How does a protein grip a surface where greasy side chains lie among exposed backbone groups? It has to cover the nonpolar atoms while giving hydrogen-bond partners to the polar ones it takes out of water. That is the problem posed by a patch of helices and loops on a STAS domain-containing protein from Lebetimonas, approached here with a nanobody of 121 residues.

Target sequence: MEVKVHNNTITIKGNITTIADAEQIINILHSINDKDIIIIKILESFALPSSIIGELLKLHDMGKKIVLEVRDPVLYELIDDLNLTKTFSVKRI

Starting nanobody: QVQLQESGGGLVQAGGSLRLSCAASRSLDGIYELNWYRQPPGMQRELVATIYIGGITEYADSVKGRFTISRDRARNTVYLQMNSLKPEDTGVYYCNAVEIRPRRGSLYHYWGQGTQVTVSS

The two are predicted to dock like this:
């Protein structure tokens, strides 16, 4: 897993598969929580650990706008099954 | 509330197999992910395998190719098939279910009591 951060945008390449992977992403989210809009681009992962979803929900409840950009159609379907596509302003890329 | 109960643990020789079961007290419909964790002696609990609501599975590198997570929706049960067992696989194995409640902005974790797996050399 490779993660790049630019301003309010987090770009994630590769699969998110370990507890350490999820913790890295959560730490990055905490480092940019001064932004009102947070954009997360998930380029290759077909799944999203619940710990990351939980952190995104917490940020959304704090008034942040979450934009989740998803390339993998399987991941899109997982998020859609949770009825979170509107909550995370999900965009297919 | 979901109550989880593991079974199928025991003592097995290295190279052997075990199948763990985790029975849920009610339907697992709407559960986002089902996990198997293990806690080796004197160590922290670690993630072993995940099955997501859509059927996608993920594994720790240490068990990939040897362990298989699966579920039976009709029986509200999740399984961990463990093949080619090694002494390093010894530990207490826990079933975990994660429910996401978007309207409340929260995750709910349900844990079983654990089942002991001991792999002798």
């Amino acid at each position: 897993m490779e993660v790049k951060v630019h301003n309010n945008t987090i770009t994630i390449k590769g699969n998110i598969t370990t507890i350490a992977d999820a913790e890295q992403i959560i730490n990055i989210l905490h480092s940019i929580n001064d932004k009102d809009i947070i954009i997360i681009k998930i380029l290759e992962s077909f799944a999203l650990p619940s710990s990351i979803i939980g952190e995104l929900l917490k940020l959304h409840d704090m008034g942040k706008k979450i934009v989740l950009e998803v390339r993998d159609p399987v991941l899109y379907e997982l998020i859609d099954d949770l009825n979170l596509t509107k909550t995370f302003s999900v965009k297919r890329i | 509330q979901v109550q989880l109960q593991e079974s199928g643990g025991g003592l097995v020789q290295a190279g052997g197999s075990l199948r763990l079961s985790c029975a849920a007290s009610r339907s697992l419909d709407g559960i986002y992910e089902l996990n198997w964790y293990r806690q080796p002696p004197g160590m922290q609990r670690e993630l072993v395998a995940t099955i997501y609501i859509g059927g996608i599975t993920e594994y720790a590198d240490s068990v990939k190719g040897r362990f298989t997570i699966s579920r039976d929706r009709a029986r509200n049960t999740v399984y961990l098939q463990m093949n080619s067992l090694k002494p390093e696989d010894t530990g207490v194995y826990y079933c975990n279910a994660v429910e996401i409640r978007p309207r409340r902005g929260s995750l709910y974790h349900y844990w079983g009591q654990g089942t002991q797996v001991t792999v002798s050399s």

All structures and binding changes come from a model that predicts each complex and rates its interface, and none is measured. Residues are numbered sequentially along each chain, without an antibody numbering scheme.

At the start, the nanobody's CDR1 meets target Leu48 and Ser50, with binder Glu33 hydrogen bonding to both the side chain and backbone of that serine. CDR2 lies against the target's loops, CDR3 reaches target Ile53, Leu82 and Leu84, and framework Leu47 rests on target Ile19. Each mutant is compared with the reference, the best design so far.

Problem. Binder Tyr32, in CDR1, hydrogen bonds to the backbone of target Leu48 and lies against target Ser50, Ile53 and Leu82. What happens with Y32F?

Solution. Predicted binding is far weaker, and the model cannot place the nanobody with confidence. Phenylalanine keeps the ring and lacks only the hydroxyl, which suggests that the bond to the target backbone is an important anchor.

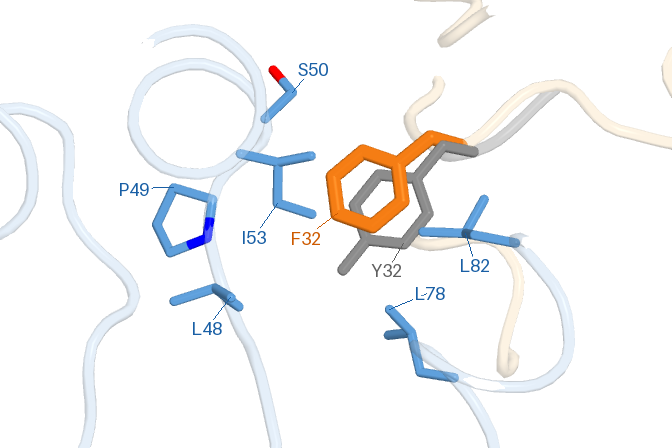
Y32F beside target Leu48, Ser50, Ile53 and Leu82, with the old side chain in gray, the new one in orange and target residues in blue. Only one of the repeated predictions is pictured each time, with dashes for its possible hydrogen bonds; some don't hold up in repeat predictions, and the text doesn't count them.

Problem. Binder Val98, in CDR3, touches target Ser50. How does V98I, one carbon larger, compare?

Solution. It scores below the reference. Isoleucine touches the same serine and finds no new partner, so the added bulk may simply be awkward to accommodate.

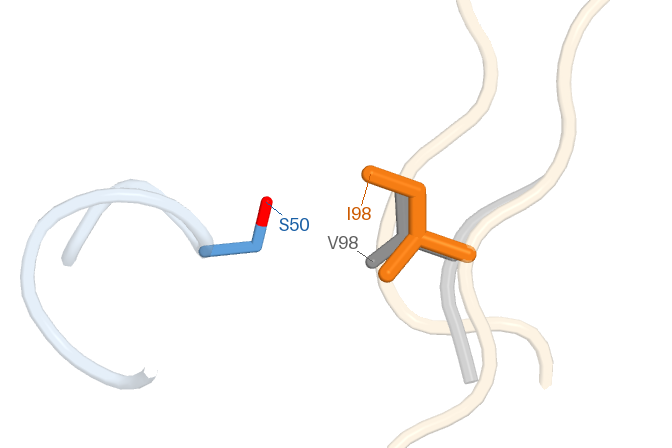
V98I next to target Ser50.

Problem. Y32G+I100R removes the tyrosine side chain and puts arginine in CDR3, where binder Ile100 sits against target Ile53 and Leu82. How does the pair fare?

Solution. It is predicted to be strongly deleterious, and no reliable arrangement emerges. Losing the tyrosine could suffice, and a charge is probably unwelcome among those nonpolar side chains, but the two effects cannot be separated.

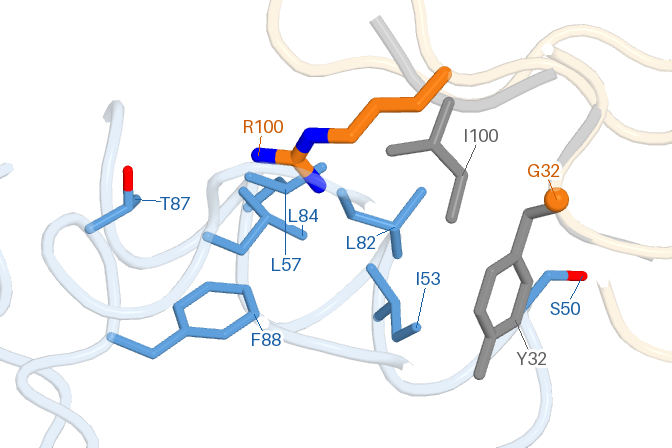
Y32G+I100R laid onto the reference pose, near target Ser50, Ile53, Leu82 and Leu84.

Problem. Binder Leu107, in CDR3, covers target Ser50 and Gly54 on a helix. What does L107K do?

Solution. The mutant is far less likely to bind, by the model, and its placement is uncertain. Lysine may bring a charge against a stretch of helix that offers nothing to balance it.

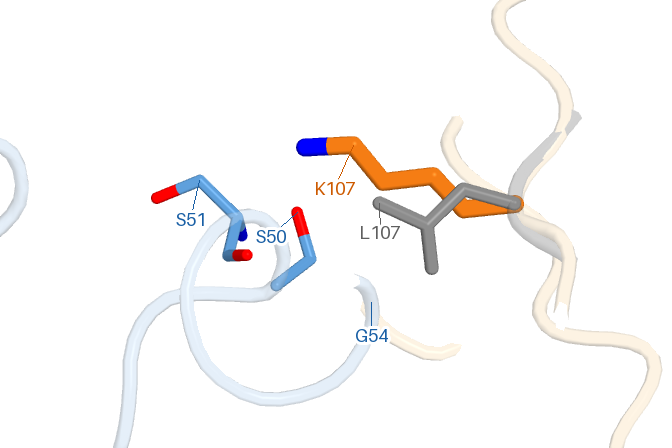
L107K by target Ser50, Ser51 and Gly54.

Problem. At the same spot over target Ser50 and Gly54, L107I keeps the size of the side chain and moves its branch. Does that matter?

Solution. The mutation is predicted to be neutral, so the reference stays. Binder Ile107 touches target Ile53 and Gly54, while binder Val98 loses contact with target Ser50. The rearrangement looks like an even trade.

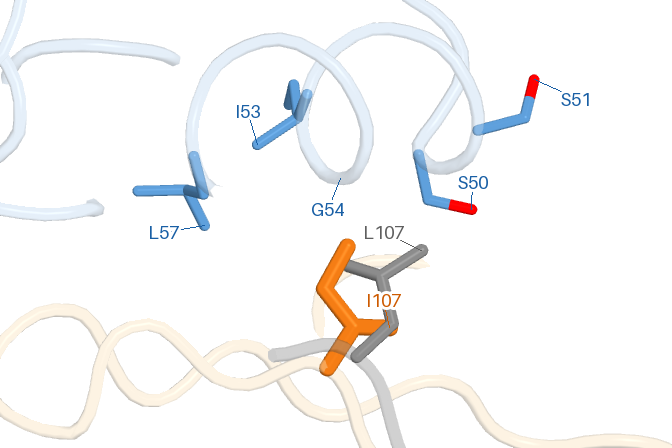
L107I with target Ser50, Ile53 and Gly54.

Problem. Y32S+L107N places small polar groups where tyrosine reaches target Leu48 and leucine covers target Ser50 and Gly54. What follows?

Solution. The pair scores far below the reference, with no dependable model of the complex. Serine has a hydroxyl but is probably too short to put it where tyrosine does. The share due to asparagine is unknown.

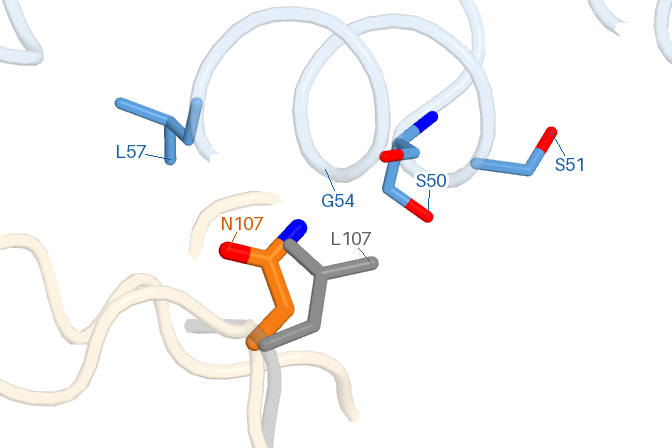
L107N laid onto the reference pose, near target Ser50, Gly54 and Leu57.

Problem. Binder Val98 contacts target Ser50, and binder Gly105, also in CDR3, only grazes target Leu57 and Asp61. What is the effect of V98F+G105P?

Solution. These mutations are predicted to destabilize the complex greatly, leaving no trustworthy contacts to inspect. Phenylalanine may crowd a position where isoleucine is already unfavorable, and proline may restrict the loop's shape. Either could be responsible.

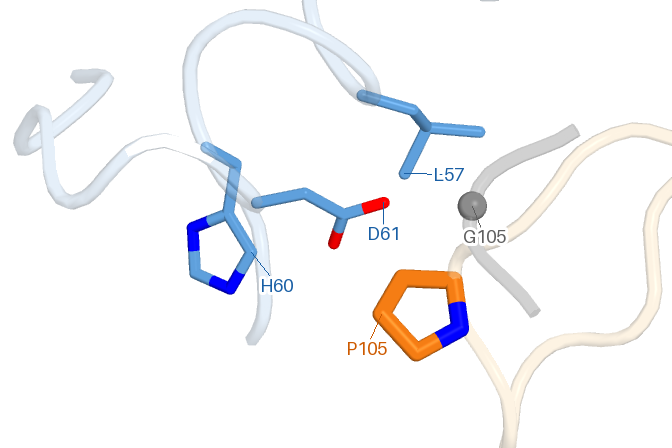
G105P opposite target Leu57, His60 and Asp61.

Problem. Y32N+G105L swaps the tyrosine bonded to target Leu48 for a short amide and adds a side chain near target Leu57 and Asp61. Where does this mutant land?

Solution. It lands far below the reference, and the model finds no convincing way to dock it. Every mutant lacking Tyr32 has behaved this way, so the result says little about leucine at binder position 105.

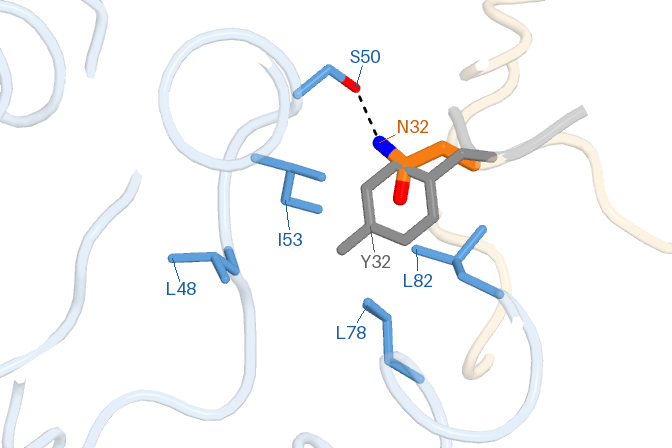
Y32N among target Leu48, Ser50, Ile53 and Leu82.

Problem. Binder Thr57, in CDR2, has no consistent contact with the target, while binder Pro102, in CDR3, rests on target Leu84. What comes of T57Y+P102R?

Solution. Predicted binding is weaker. The nanobody shifts, and its Arg102 lies along target Asp81 and Leu82, hydrogen bonding to the Asp81 backbone and, through its own backbone, to target Asn83. Binder Tyr57 finds no steady partner, and binder Tyr52 leaves target Ala47. The new bonds may not repay the lost packing, though neither mutation is tested alone.

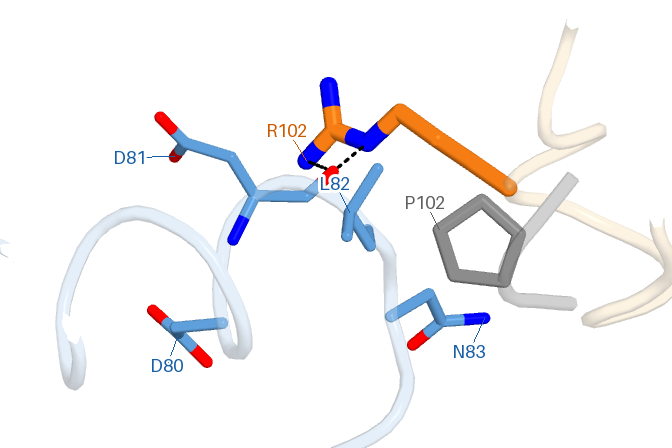
P102R near target Asp81, Leu82 and Asn83, with the old binder laid onto the new pose.

Problem. Binder Glu58, in CDR2, touches target Thr17, and binder Leu107 still covers target Ser50 and Gly54. How does E58L+L107T perform?

Solution. It is predicted to stabilize the complex, and both mutations enter the reference. Binder Leu58 spreads across target Ile16, Thr17, Thr18 and Pro49, whereas binder Thr107 only brushes the helix. Replacing a carboxylate with a nonpolar group against these uncharged loops is a plausible reason, but the gain belongs to the pair. Close packing at position 107 appears dispensable.

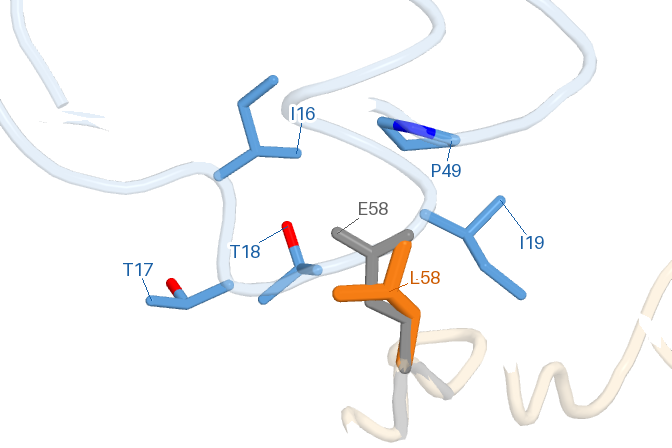
E58L with target Ile16, Thr17, Thr18 and Pro49, the old binder laid onto the new pose.

Problem. In this reference, binder Gly105 makes only glancing contact with target Leu57. What does G105L do by itself?

Solution. The mutant is more likely to bind, by the model, and becomes the reference. Binder Leu105 settles against target His60 and Asp61, probably covering helix surface that glycine cannot reach. This mutation also appeared alongside Y32N, a reminder that a poor result for a pair need not condemn both members.

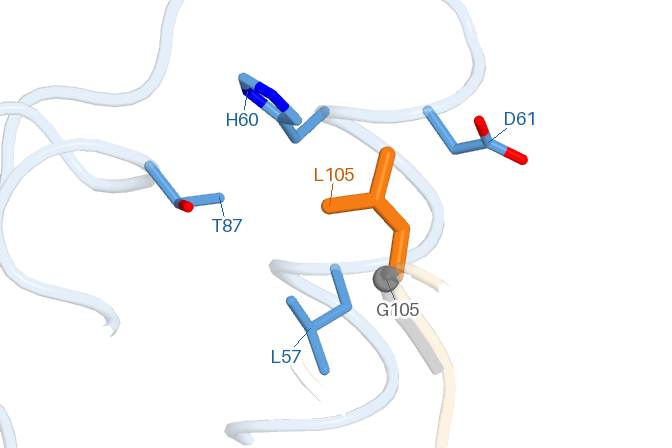
G105L facing target Leu57, His60 and Asp61.

Problem. Binder Ile100 contacts target Ile53 and Leu82. What happens when I100V trims one carbon?

Solution. Predicted binding becomes much weaker, although valine keeps both partners. In CDR2, binder Ile53 loses target Leu78, binder Leu58 loses target Ile16 and Pro49, and binder Ile56 gains target Ala47. An exact fit at position 100 may help seat the nanobody, but the contacts alone do not explain so large a drop.

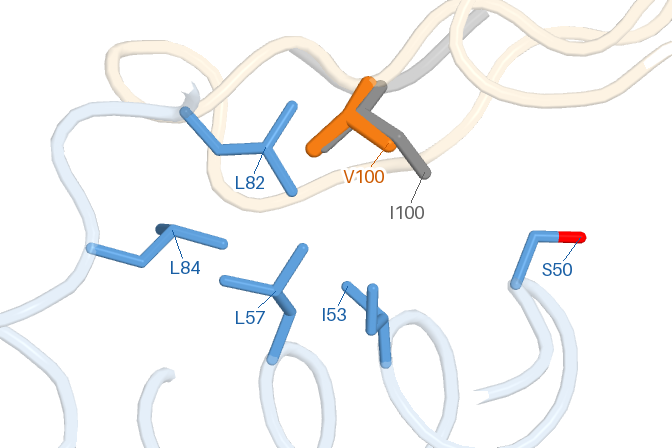
I100V beside target Ile53, Leu82 and Leu84.

Problem. Binder Tyr32 keeps its bond to target Leu48 and now also touches target Leu78. Binder Tyr59, in CDR2, shares a backbone-to-backbone hydrogen bond with target Ile19. What about Y32Q+Y59F?

Solution. The combination is predicted to be severely deleterious, and the binding geometry is unresolved. Phenylalanine can in principle keep a backbone bond, so suspicion falls mainly on glutamine, which lacks the rigid ring and precisely placed hydroxyl of Tyr32.

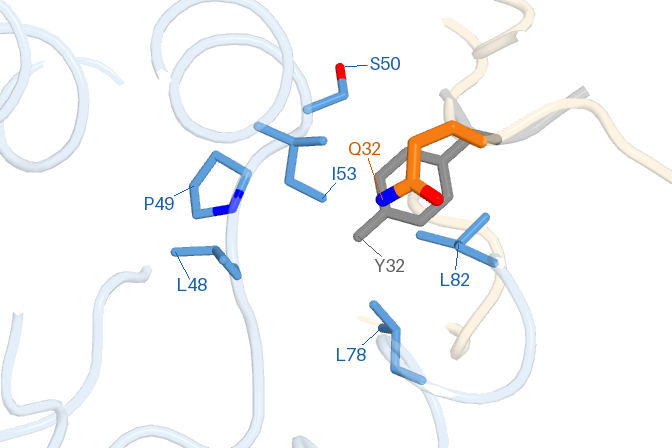
Y32Q amid target Leu48, Ser50, Leu78 and Leu82.

Problem. The binder's own Ile53 leans on target Leu78, and its Tyr59 bonds to the backbone of target Ile19. How does I53P+Y59A compare?

Solution. It scores below the reference. Proline still touches target Leu78, but binder Ala59 loses the hydrogen bond and hardly reaches target Ile19, and binder Leu58 parts from target Ile16. The side chain at 59 may help position its backbone, or proline may reshape CDR2.

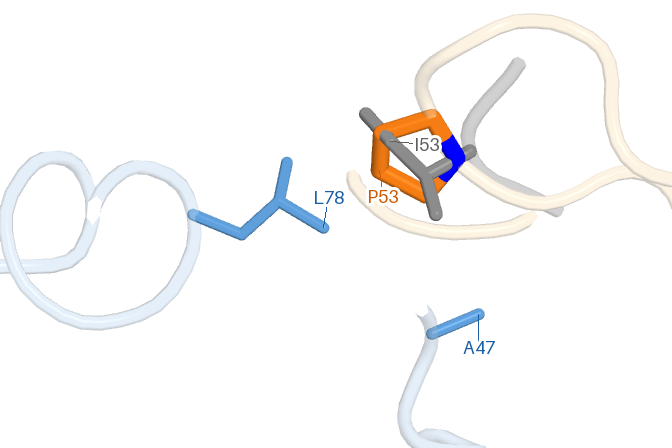
Binder I53P near target Ala47 and Leu78.

Problem. Y59N+I100L changes the tyrosine paired with target Ile19 and the isoleucine against target Ile53 and Leu82. What is the result?

Solution. By the model, this mutant is much less likely to bind. Binder Leu100 retains both partners, but binder Asn59 loses the backbone bond and merely skims target Thr17. Binder Tyr52, Ile53 and Leu58 lose target Leu48, Leu78 and Ile16, respectively, while binder Leu105 gains target Leu57. Both the missing bond and the altered branching at position 100 could contribute.

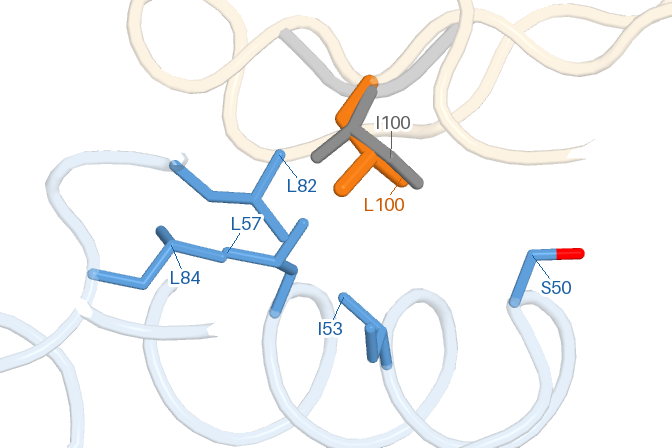
I100L alongside target Ile53, Leu57 and Leu82.

Problem. In CDR2, binder Tyr52 lies over target Ala47, Leu48 and Pro49, and binder Leu58 over target Ile16, Thr17, Thr18 and Pro49. What does Y52H+L58I bring?

Solution. The pair is predicted to destabilize the complex. Histidine keeps only target Ala47, and isoleucine contacts target Thr17, Thr18 and Ile19. Binder Tyr32 and Glu33 gain packing against target Leu48 and Pro49, respectively. Polar histidine may suit this nonpolar loop poorly, though the changed branching at 58 could also matter.

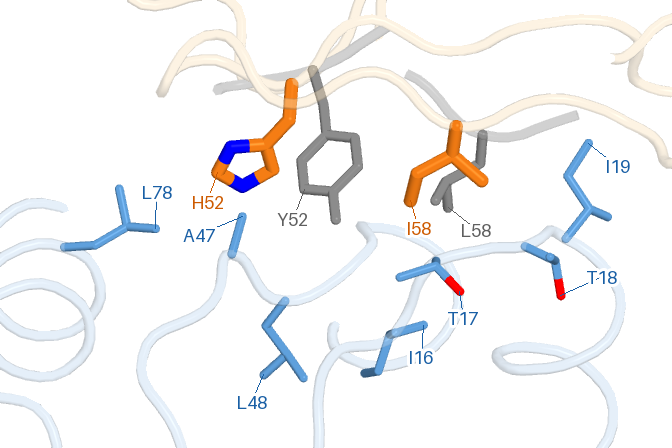
Y52H+L58I with target Thr17, Thr18, Ile19, Ala47 and Leu48.

Problem. Binder Tyr52 covers target Ala47 through Pro49, and binder Ile56, also in CDR2, touches target Phe46. How does Y52L+I56T fare?

Solution. It is predicted to be beneficial, and both mutations are kept. Binder Leu52 sits on target Ala47 and Pro49, and binder Thr56 meets Ala47 too. Meanwhile binder Ile53 loses target Leu78, and binder Leu58 loses target Ile16 and Pro49. Compact side chains may fit this loop more comfortably, but the contacts do not clearly account for the gain, and neither mutation can be credited alone.

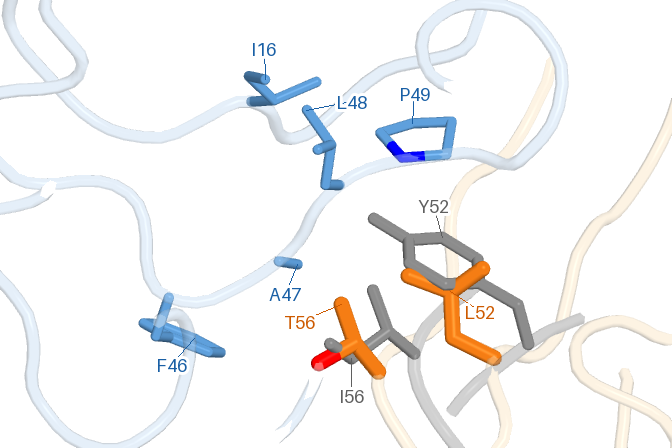
Y52L+I56T against target Phe46, Ala47 and Pro49.

This mutant is the best design overall. It carries Y52L+I56T+E58L+G105L+L107T, scores far above the starting nanobody and has a confidently predicted interface.

Final sequence: QVQLQESGGGLVQAGGSLRLSCAASRSLDGIYELNWYRQPPGMQRELVATILIGGTTLYADSVKGRFTISRDRARNTVYLQMNSLKPEDTGVYYCNAVEIRPRRLSTYHYWGQGTQVTVSS

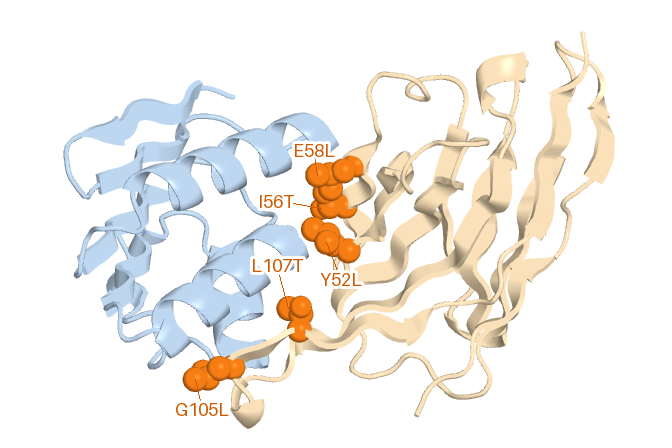
The whole final complex, with the target in pale blue, the binder in pale orange and the side chains that differ from the start as orange spheres.

The predictions favor a binder built around Tyr32 and Ile100, both set against target Ile53 and Leu82. Position 32 calls for a ring with a hydroxyl that reaches the backbone of target Leu48, and position 100 for the full isoleucine side chain. Around them, the favored design keeps binder Val98 at target Ser50, Pro102 at target Leu84, and Tyr59 paired with the backbone of target Ile19. Binder Glu33 and Leu47 also hold their contacts, though their importance is untested.

Toward the edges, the model favors leucine at binder position 105, against target His60 and Asp61. It also favors leucines at 52 and 58 over the target's loops, each supported only together with a threonine, at 56 and 107 respectively. The changes to avoid are replacing Tyr32, shortening Ile100, enlarging Val98 and putting lysine at 107, with more tentative warnings against replacing Tyr59 or Pro102. On this surface, the predictions appear to reward precise shape and well-placed hydrogen bonds more than sheer extent of contact.